# Designing a minibinder against a DUF2634 domain-containing protein

A leucine stands out from one helix of the target, a DUF2634 domain-containing protein, with valines and tyrosines around it and a cluster of arginines nearby. A helical minibinder of 69 residues is modelled against this site. Every structure and every effect on binding described here comes from computation, not experiment.

Target sequence: MIYADFSYYKDTYCGEMAEGDFKRLSRSASAYLDSVTLDRIPSVTDEKIKEKVREACCAVADALLRKEQRDGIAAESNDGVSVTYVTTSETNANERRLYQVVVLYLGNTGLLYRGVE

Starting binder: DEAKRIREALKNLSGEDKAIFQRFRNHILSGRIDYSEDDSDLFQKFLKRLQKKLGITASQLIDFILDQQ

Backbone model:
């Protein structure tokens, strides 16, 4: 399920991403949200929480575009040879950035997976 | 560079918005995954103002804060 459309992204969230990029990245953002919420979003009935999910989807799509742009710049810096791997430290930093974006919108909703240790 | 643009934009914020930014920054750096409803509303309104007026997204601001460490 895709949690935000381009009309919302442009007119309500006030995002700057082009429609083609948003359509692609909103699918990835929605999949990320499903993963960190353990597929709980479709059961939500509270309209305030539904709005926060739409905002989170837009913000994660923005973060994913930024990640792609970073990866593209790194590849160009390697003398035209594509470097396709990311270190464990960089992977953890990218995941922290994405998760902090989600926490901003969904951290008070009860939807986020917290892990049991 | 992006970090320099964000620093300059933050310098030009009102005193109230500077205080909100510092509170937001402390939250992000703390690693807490819970926000009070009041703080969540405060931060989202602040971020909407930044995005609409200055073109700074939540993702950019979070990256800026985390990259300062």
């Amino acid at each position: 399920m895709i949690y935000a459309d381009f009309s919302y992204y442009k007119d309500t969230y006030c995002g700057e991403m082009a429609e083609g990029d948003f359509k692609r990245l909103s699918r990835s953002a929605s999949a990320y949200l499903d993963s960190v919420t353990l597929d709980r979003i479709p059961s939500v009935t509270d309209e305030k929480i539904k709005e926060k999910v739409r905002e989170a989807c837009c913000a994660v799509a923005d973060a994913l575009l930024r990640k792609e742009q970073r990866d593209g710049i790194a590849a160009e810096s390697n003398d035209g040879v594509s470097v396709t791997y990311v270190t464990t430290s960089e992977t953890n930093a990218n995941e922290r950035r994405l998760y902090q974006v989600v926490v901003l919108y969904l951290g008070n909703t009860g939807l986020l997976y917290r892990g049991v240790e | 560079d992006e970090a320099k643009r964000i620093r300059e934009a933050l310098k030009n914020l009102s005193g109230e918005d500077k205080a909100i930014f510092q509170r937001f920054r402390n939250h992000i750096l703390s690693g807490r995954i819970d926000y009070s409803e009041d703080d969540s509303d405060l931060f989202q309104k602040f971020l909407k103002r930044l995005q609409k007026k200055l073109g700074i997204t939540a993702s950019q601001l979070i990256d800026f804060i985390l990259d300062q460490q």

That leucine, target L104, initially meets binder Y35 and L47, while the binder's fourth helix runs past target R66, R70 and R97. Mutations always refer to the binder. Each mutant is made from, and compared with, the best design so far, called the parent.

## Helix 4 and its surroundings

Binder I62, in helix 4, rests against target Q100 and V101, while binder Q69 only grazes target R96. Hypothetically, would I62N+Q69Y make binding worse or better?

Result: Far worse, by prediction, and the starting design stays. No reliable bound arrangement emerges. Putting a polar asparagine against a hydrophobic surface is a plausible cause, though Q69Y may contribute.

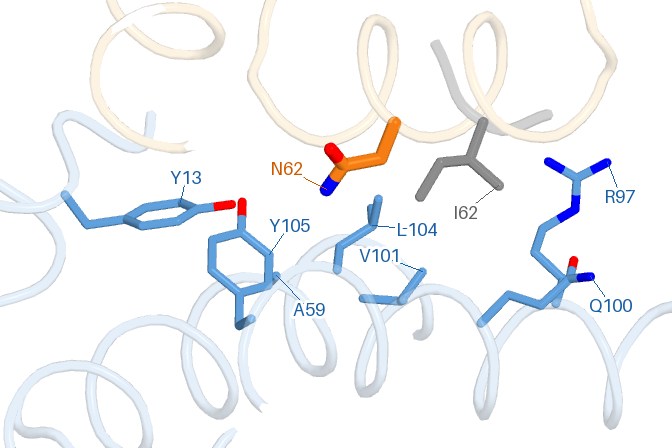
I62N near target Q100, V101 and L104, with the old side chain gray, the new one orange and target residues blue. Each close-up shows one of several predicted models, with close polar atoms joined by dashes; only those that persist from model to model count as bonds in the text.

Binder A58 lies at the fringe of target L104 and Y105, and binder L66 leans on target R96 and R97. Should I expect A58S+L66N to leave binding intact, or change it?

Result: Expect a change for the better; this mutant becomes the parent. S58 hydrogen-bonds to target Y105, and N66 to target Q100 while still touching R97. Both sites seem to suit small polar groups, but neither mutation can be credited alone.

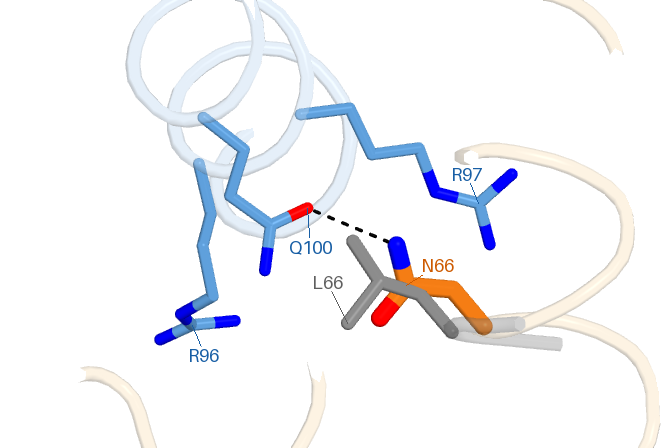
L66N beside target R96, R97 and Q100.

Near the end of helix 4, binder D67 forms a salt bridge with target R97. Relative to the parent, is D67S predicted to bind more tightly or more loosely?

Result: More loosely in the model, so D67 stays. Serine finds no lasting partner, and losing the charge pair probably explains the decline.

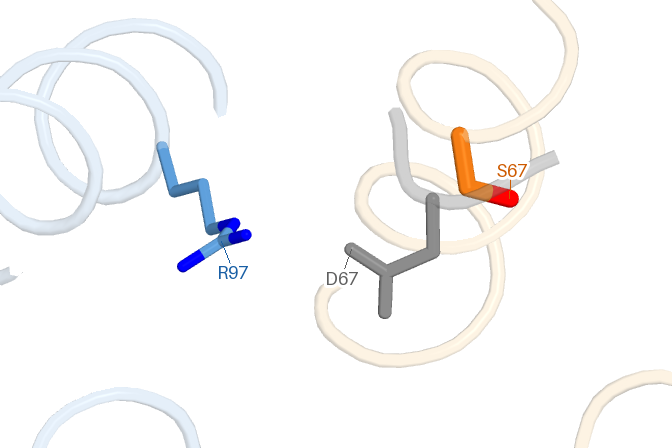
D67S beside target R97.

Binder F43, in helix 3, just brushes target L104, and binder D67 still pairs with target R97. Does F43L+D67Q improve complementarity at the interface?

Result: No, predicted binding is about the same, and the parent stays. L43 settles against target L104, while Q67 makes no steady contact. New packing, including that of binder I28, may offset the missing salt bridge.

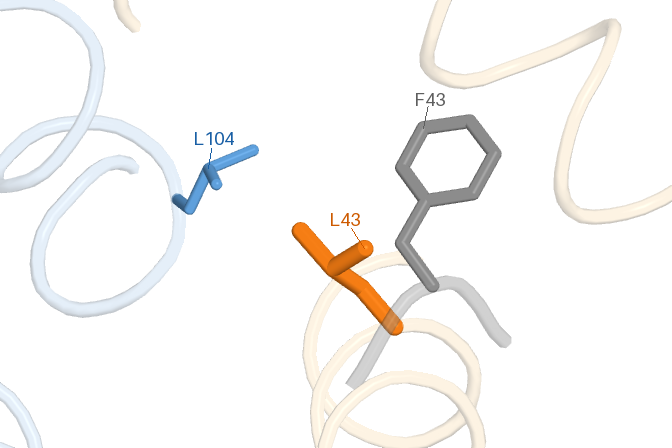
F43L beside target L104.

## Around the target's L104 and R66

In helix 3, binder S40 skims target K52, L104 and N108, while binder Q51 touches target Y13 and hydrogen-bonds to the C14 backbone. Does S40L+Q51I undermine what the parent already does well?

Result: No, it builds on it, with better predicted binding, and both mutations are carried forward. L40 covers target L104, G107 and N108, and I51 lies against target Y13 and C14. Binder F24 and F43 also close onto target L104. Broader nonpolar contact is the likely benefit of the pair.

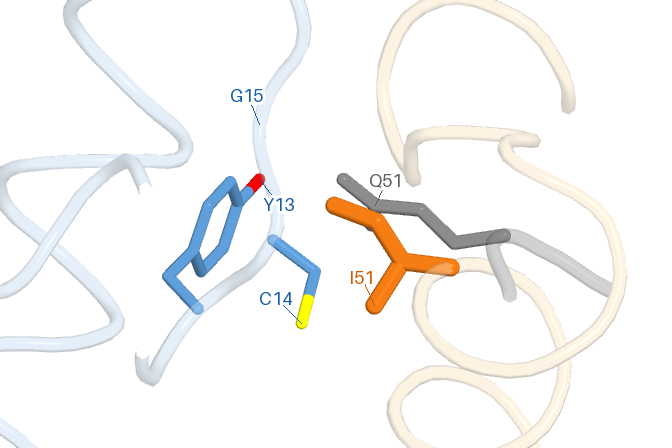
Q51I beside target Y13, C14 and G15.

Binder E2, in helix 1, pairs with target R66, and binder F24, in helix 2, touches target L104. Would E2Y+F24L make this a worse binder or a better one?

Result: Neither, as computed, so the parent stays. Y2 rests against target R66 in place of the salt bridge, and L24 still reaches target L104. Both replacements appear to be adequate substitutes.

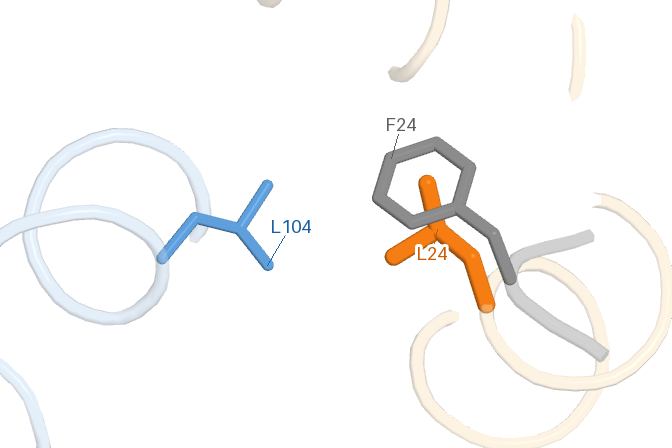
F24L beside target L104.

Binder I62 now sits on target V101 and L104, and binder D63 forms salt bridges with target R66, R70 and R97. Should I expect I62Y+D63L to preserve binding, or change it?

Result: Expect a large change for the worse; the pair is dropped. Y62 keeps the same partners, but L63 merely touches target R66, and the salt bridges of binder E2 and K48 disappear too. Leaving the arginine cluster without its aspartate is probably costly, and tyrosine's bulk may add to that.

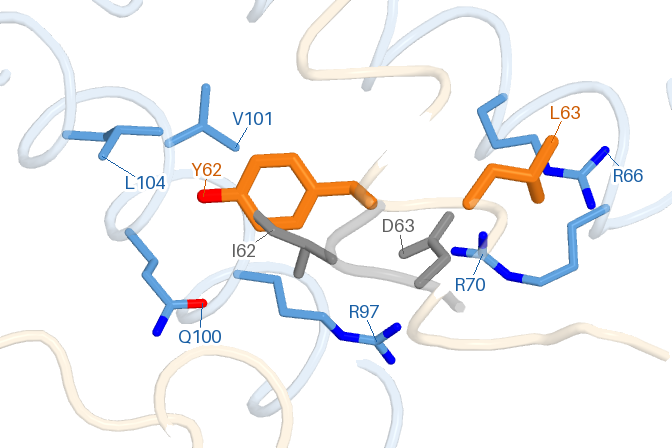
I62Y+D63L among target R66, R70, R97, V101 and L104.

Binder Q60, in helix 4, lies along target R66. Is the Q60K mutant a tighter or a looser binder than the parent?

Result: Neither; predicted affinity roughly matches, and Q60 stays. K60 keeps that contact and adds a salt bridge to target E16. The nearby arginine's positive charge may cancel the gain.

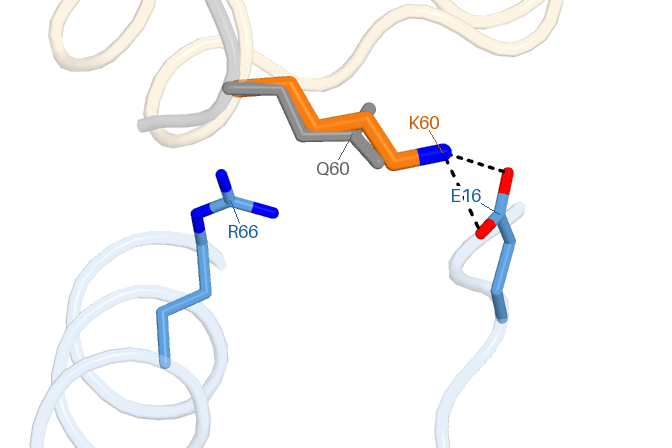
Q60K with target E16 and R66.

Binder I62 contacts target V101 and L104 with a branched, nonpolar side chain. Does I62L improve the fit?

Result: No, modelled binding is essentially unchanged, and isoleucine is retained. L62 touches target L104 but no longer V101, and binder F43 slips off target L104. Matching size and hydrophobicity seem sufficient despite the different branching.

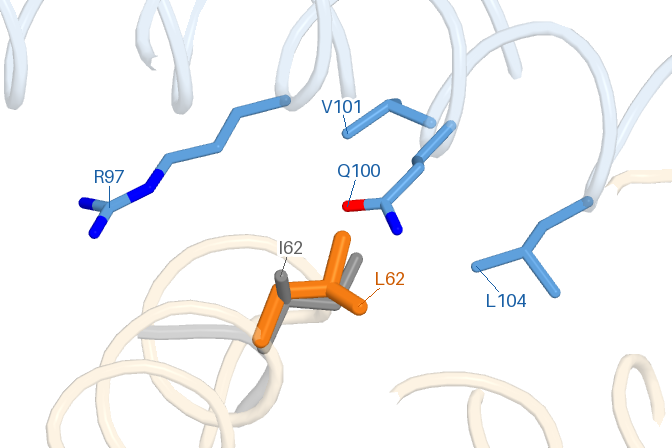
I62L near target R97, Q100, V101 and L104.

In helix 2, binder F24 rests on target L104, and binder I28 scarcely reaches target Q100. Does F24Y+I28R undermine the parent's strengths?

Result: Yes, predicted binding is far worse, and the pair is discarded. The binder cannot be placed with confidence, so contacts offer no explanation. A hydroxyl and a charge may be hard to accommodate near this hydrophobic patch.

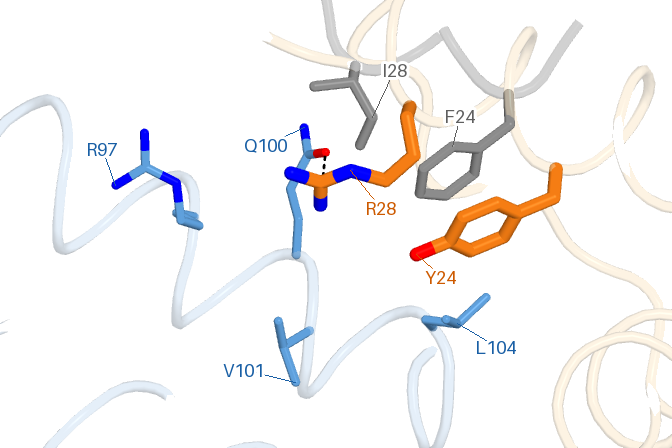
F24Y+I28R near target R97, Q100, V101 and L104.

## The contact faces of helices 3 and 4

At the start of helix 4, binder S58 hydrogen-bonds to target Y105, and binder S59 touches target A63. Hypothetically, would S58R+S59F worsen binding or improve it?

Result: Worsen it greatly, by prediction, so the parent stays. R58 hydrogen-bonds to target Y13 and Y105, and F59 reaches target A63, R66, R97, L98 and V101. However, binder L40, F43 and I51 all lose some packing. One or both larger residues may push helix 3 out of place.

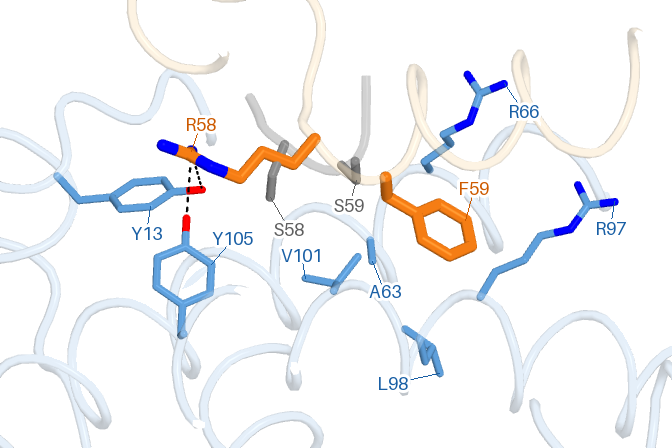
S58R+S59F among target Y13, A63, R66, V101 and Y105.

In helix 3, binder L40 covers target L104, G107 and N108, and binder K48 forms a salt bridge with target E55. Should I expect L40F+K48L to leave binding intact, or alter it?

Result: Expect it to worsen; neither mutation is kept. F40 retains leucine's partners, while L48 trades the salt bridge for contact with target Y105. Binder Y35 and F43 leave target L104. Either the lost charge pair or crowding by the ring could be responsible.

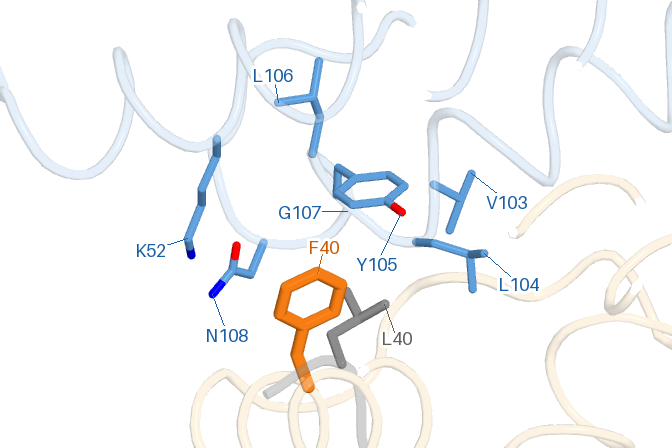
L40F near target L104, G107 and N108.

Binder F43 touches target L104, and binder D63 pairs with target R66, R70 and R97. Relative to the parent, is F43H+D63Q a tighter or a looser binder?

Result: Much looser, as predicted by the model, and it is set aside. H43 has no stable target contact, Q63 keeps only a hydrogen bond to target R66, and binder D67 loses its salt bridge. A neutral amide seems a poor substitute for a carboxylate here, although histidine may share the blame.

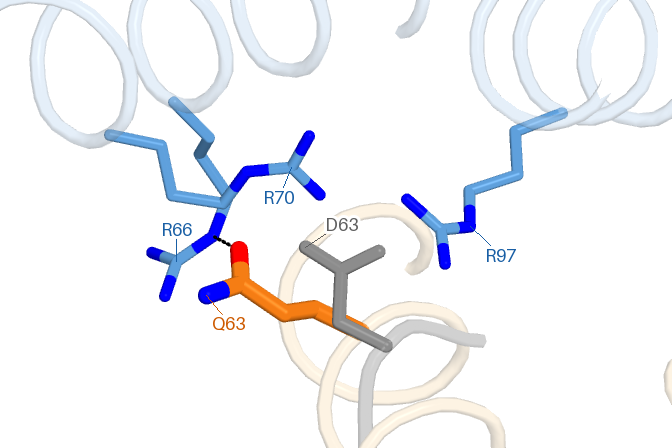
D63Q facing target R66, R70 and R97.

Binder F24 meets target L104, and binder S59 sits against target A63. Does F24V+S59K improve complementarity?

Result: No, computed binding worsens sharply, and the parent stays. No dependable model of the complex results. Valine may be too short to reach the target leucine, and lysine would bring positive charge toward the arginine cluster, but both ideas are conjecture.

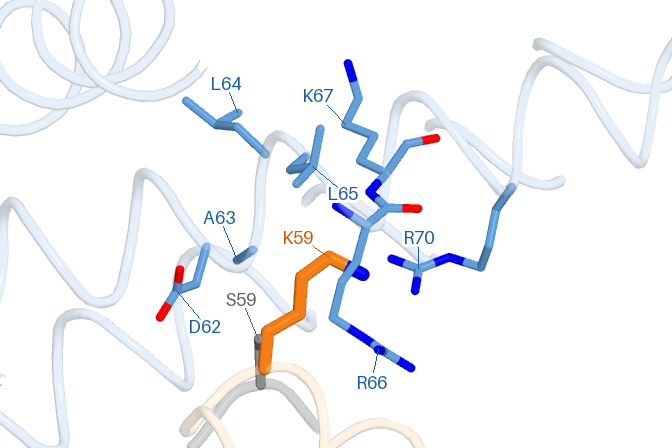
S59K, with the mutant overlaid on the parent's pose, near target D62, A63, R66 and R70.

Binder L40 lies over target L104, G107 and N108, while binder K48 pairs with target E55. Does L40Y+K48V undermine what the parent does well?

Result: Yes, severely in the prediction, and it is dropped. Y40 contacts target K52, Y105 and N108 and hydrogen-bonds to the backbone of target L104 and Y105. V48 has no steady partner, and binder Y35 and F43 lose target L104. The new hydrogen bonds apparently cannot repay the lost salt bridge and packing.

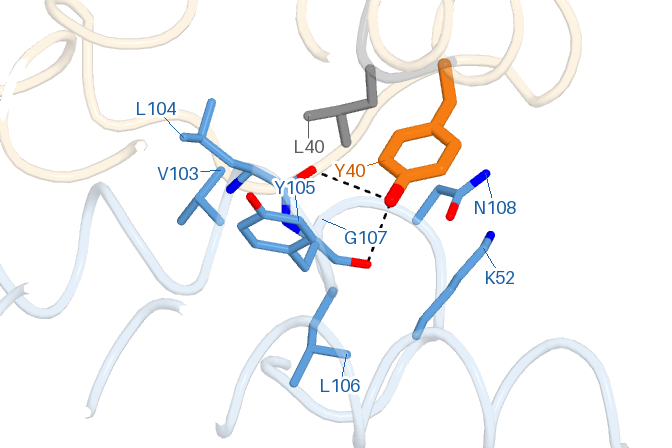
L40Y near target K52, L104, Y105 and N108.

Binder I62 fits against target V101 and L104. Would I62W make the design worse at binding or better?

Result: Far worse, by computation, so isoleucine stays. W62 contacts target R97, Q100 and V101 but not L104, and binder Y35, K52 and S59 lose contacts too. This single mutation suggests that a large ring here pries the surfaces apart.

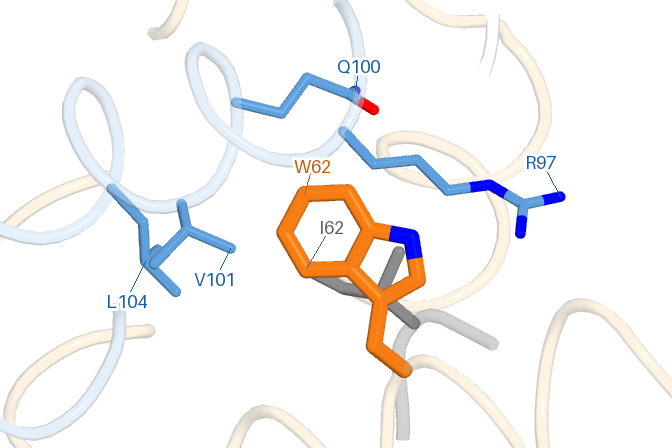
I62W among target R97, Q100, V101 and L104.

Binder D63 engages the target's arginine cluster, while binder N66 now only grazes target R97 and Q100. Should I expect D63P+N66S to leave binding as it is, or change it?

Result: Expect a large change for the worse; the parent stays. No convincing bound position is found. Proline removes the negative charge and probably distorts helix 4, though its effect cannot be separated from that of N66S.

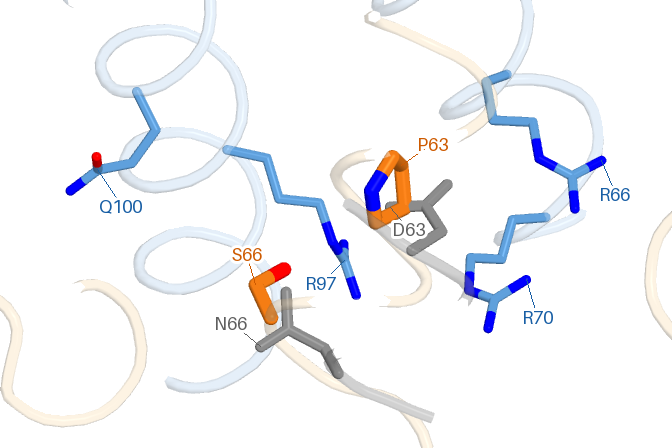
D63P+N66S near target R66, R70, R97 and Q100.

Binder L40 touches target L104, G107 and N108, and binder S58 hydrogen-bonds to target Y105. Is L40Y+S58T a tighter or a looser binder than the parent?

Result: Looser in the model, and it is not kept. T58 preserves the hydrogen bond, while Y40 leaves target L104 and G107 to lie against K52, Y105 and N108. Every mutant with a ring at binder position 40 fares worse, suggesting that leucine fits better, though none tests the ring alone.

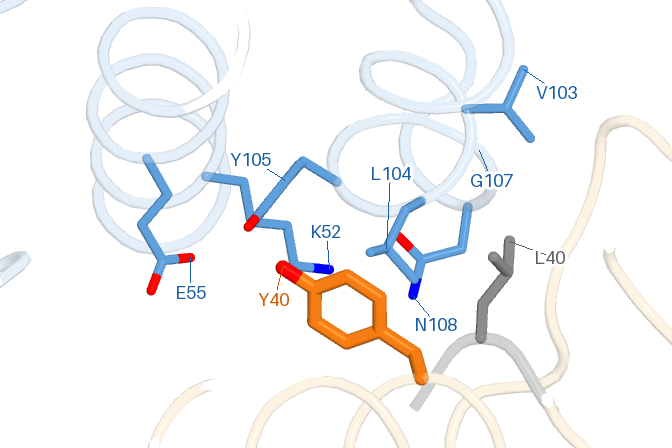
L40Y with target K52, E55, Y105 and N108.

The short side chain of binder S59 rests on target A63. Does S59M improve complementarity at the interface?

Result: Yes, predicted binding improves, and the mutation is kept. M59 reaches target A63, R66, R97, L98 and V101, and binder D67 gains a salt bridge to target R70. Methionine probably fills a hollow that serine leaves empty. Phenylalanine reaches the same residues in S58R+S59F, so that mutant's decline may reflect either the rigid ring or the accompanying arginine.

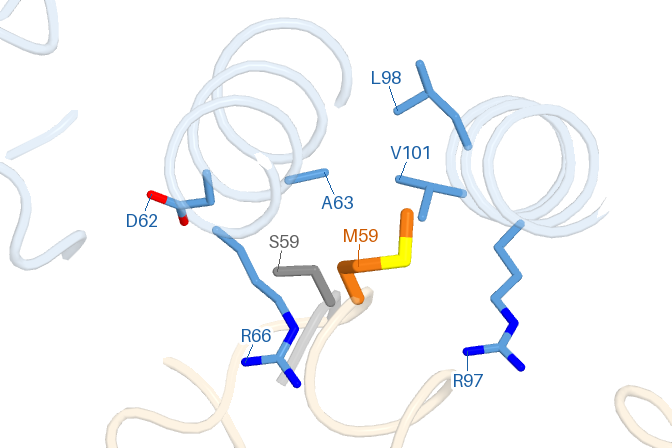
S59M among target A63, R66, R97, L98 and V101.

## The whole interface

The best design carries S40L+Q51I+A58S+S59M+L66N. It is predicted to bind far better than the starting design, and its interface is modelled with confidence.

Final binder: DEAKRIREALKNLSGEDKAIFQRFRNHILSGRIDYSEDDLDLFQKFLKRLIKKLGITSMQLIDFINDQQ

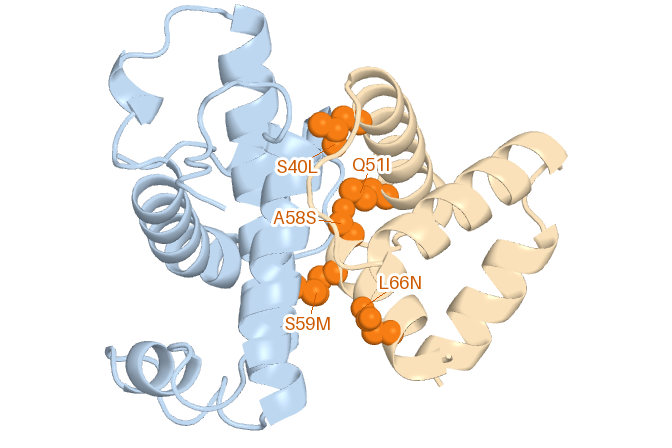
The final complex, with the target pale blue, the binder pale orange and side chains that differ from the start as orange spheres.

The predictions favor a close hydrophobic fit bordered by complementary charges. Binder F24, Y35, L40, F43 and L47 surround target L104, and binder I51 extends the nonpolar contact to target Y13. In helix 4, they favor flexible methionine at position 59 and isoleucine or leucine at 62. A small hydroxyl side chain at binder position 58 suits target Y105, though its benefit appears only together with L66N. Acidic residues at binder positions 63 and 67 answer the target's arginine cluster, and binder K48 answers target E55.

The predictions argue against tryptophan at binder position 62 and serine at 67. Less directly, through paired mutations, they discourage removing the charge at 48 or 63, placing rings at 40, putting proline in helix 4, and adding polar or positive groups to the hydrophobic contacts. They favor filling available space while leaving existing packing and salt bridges in place.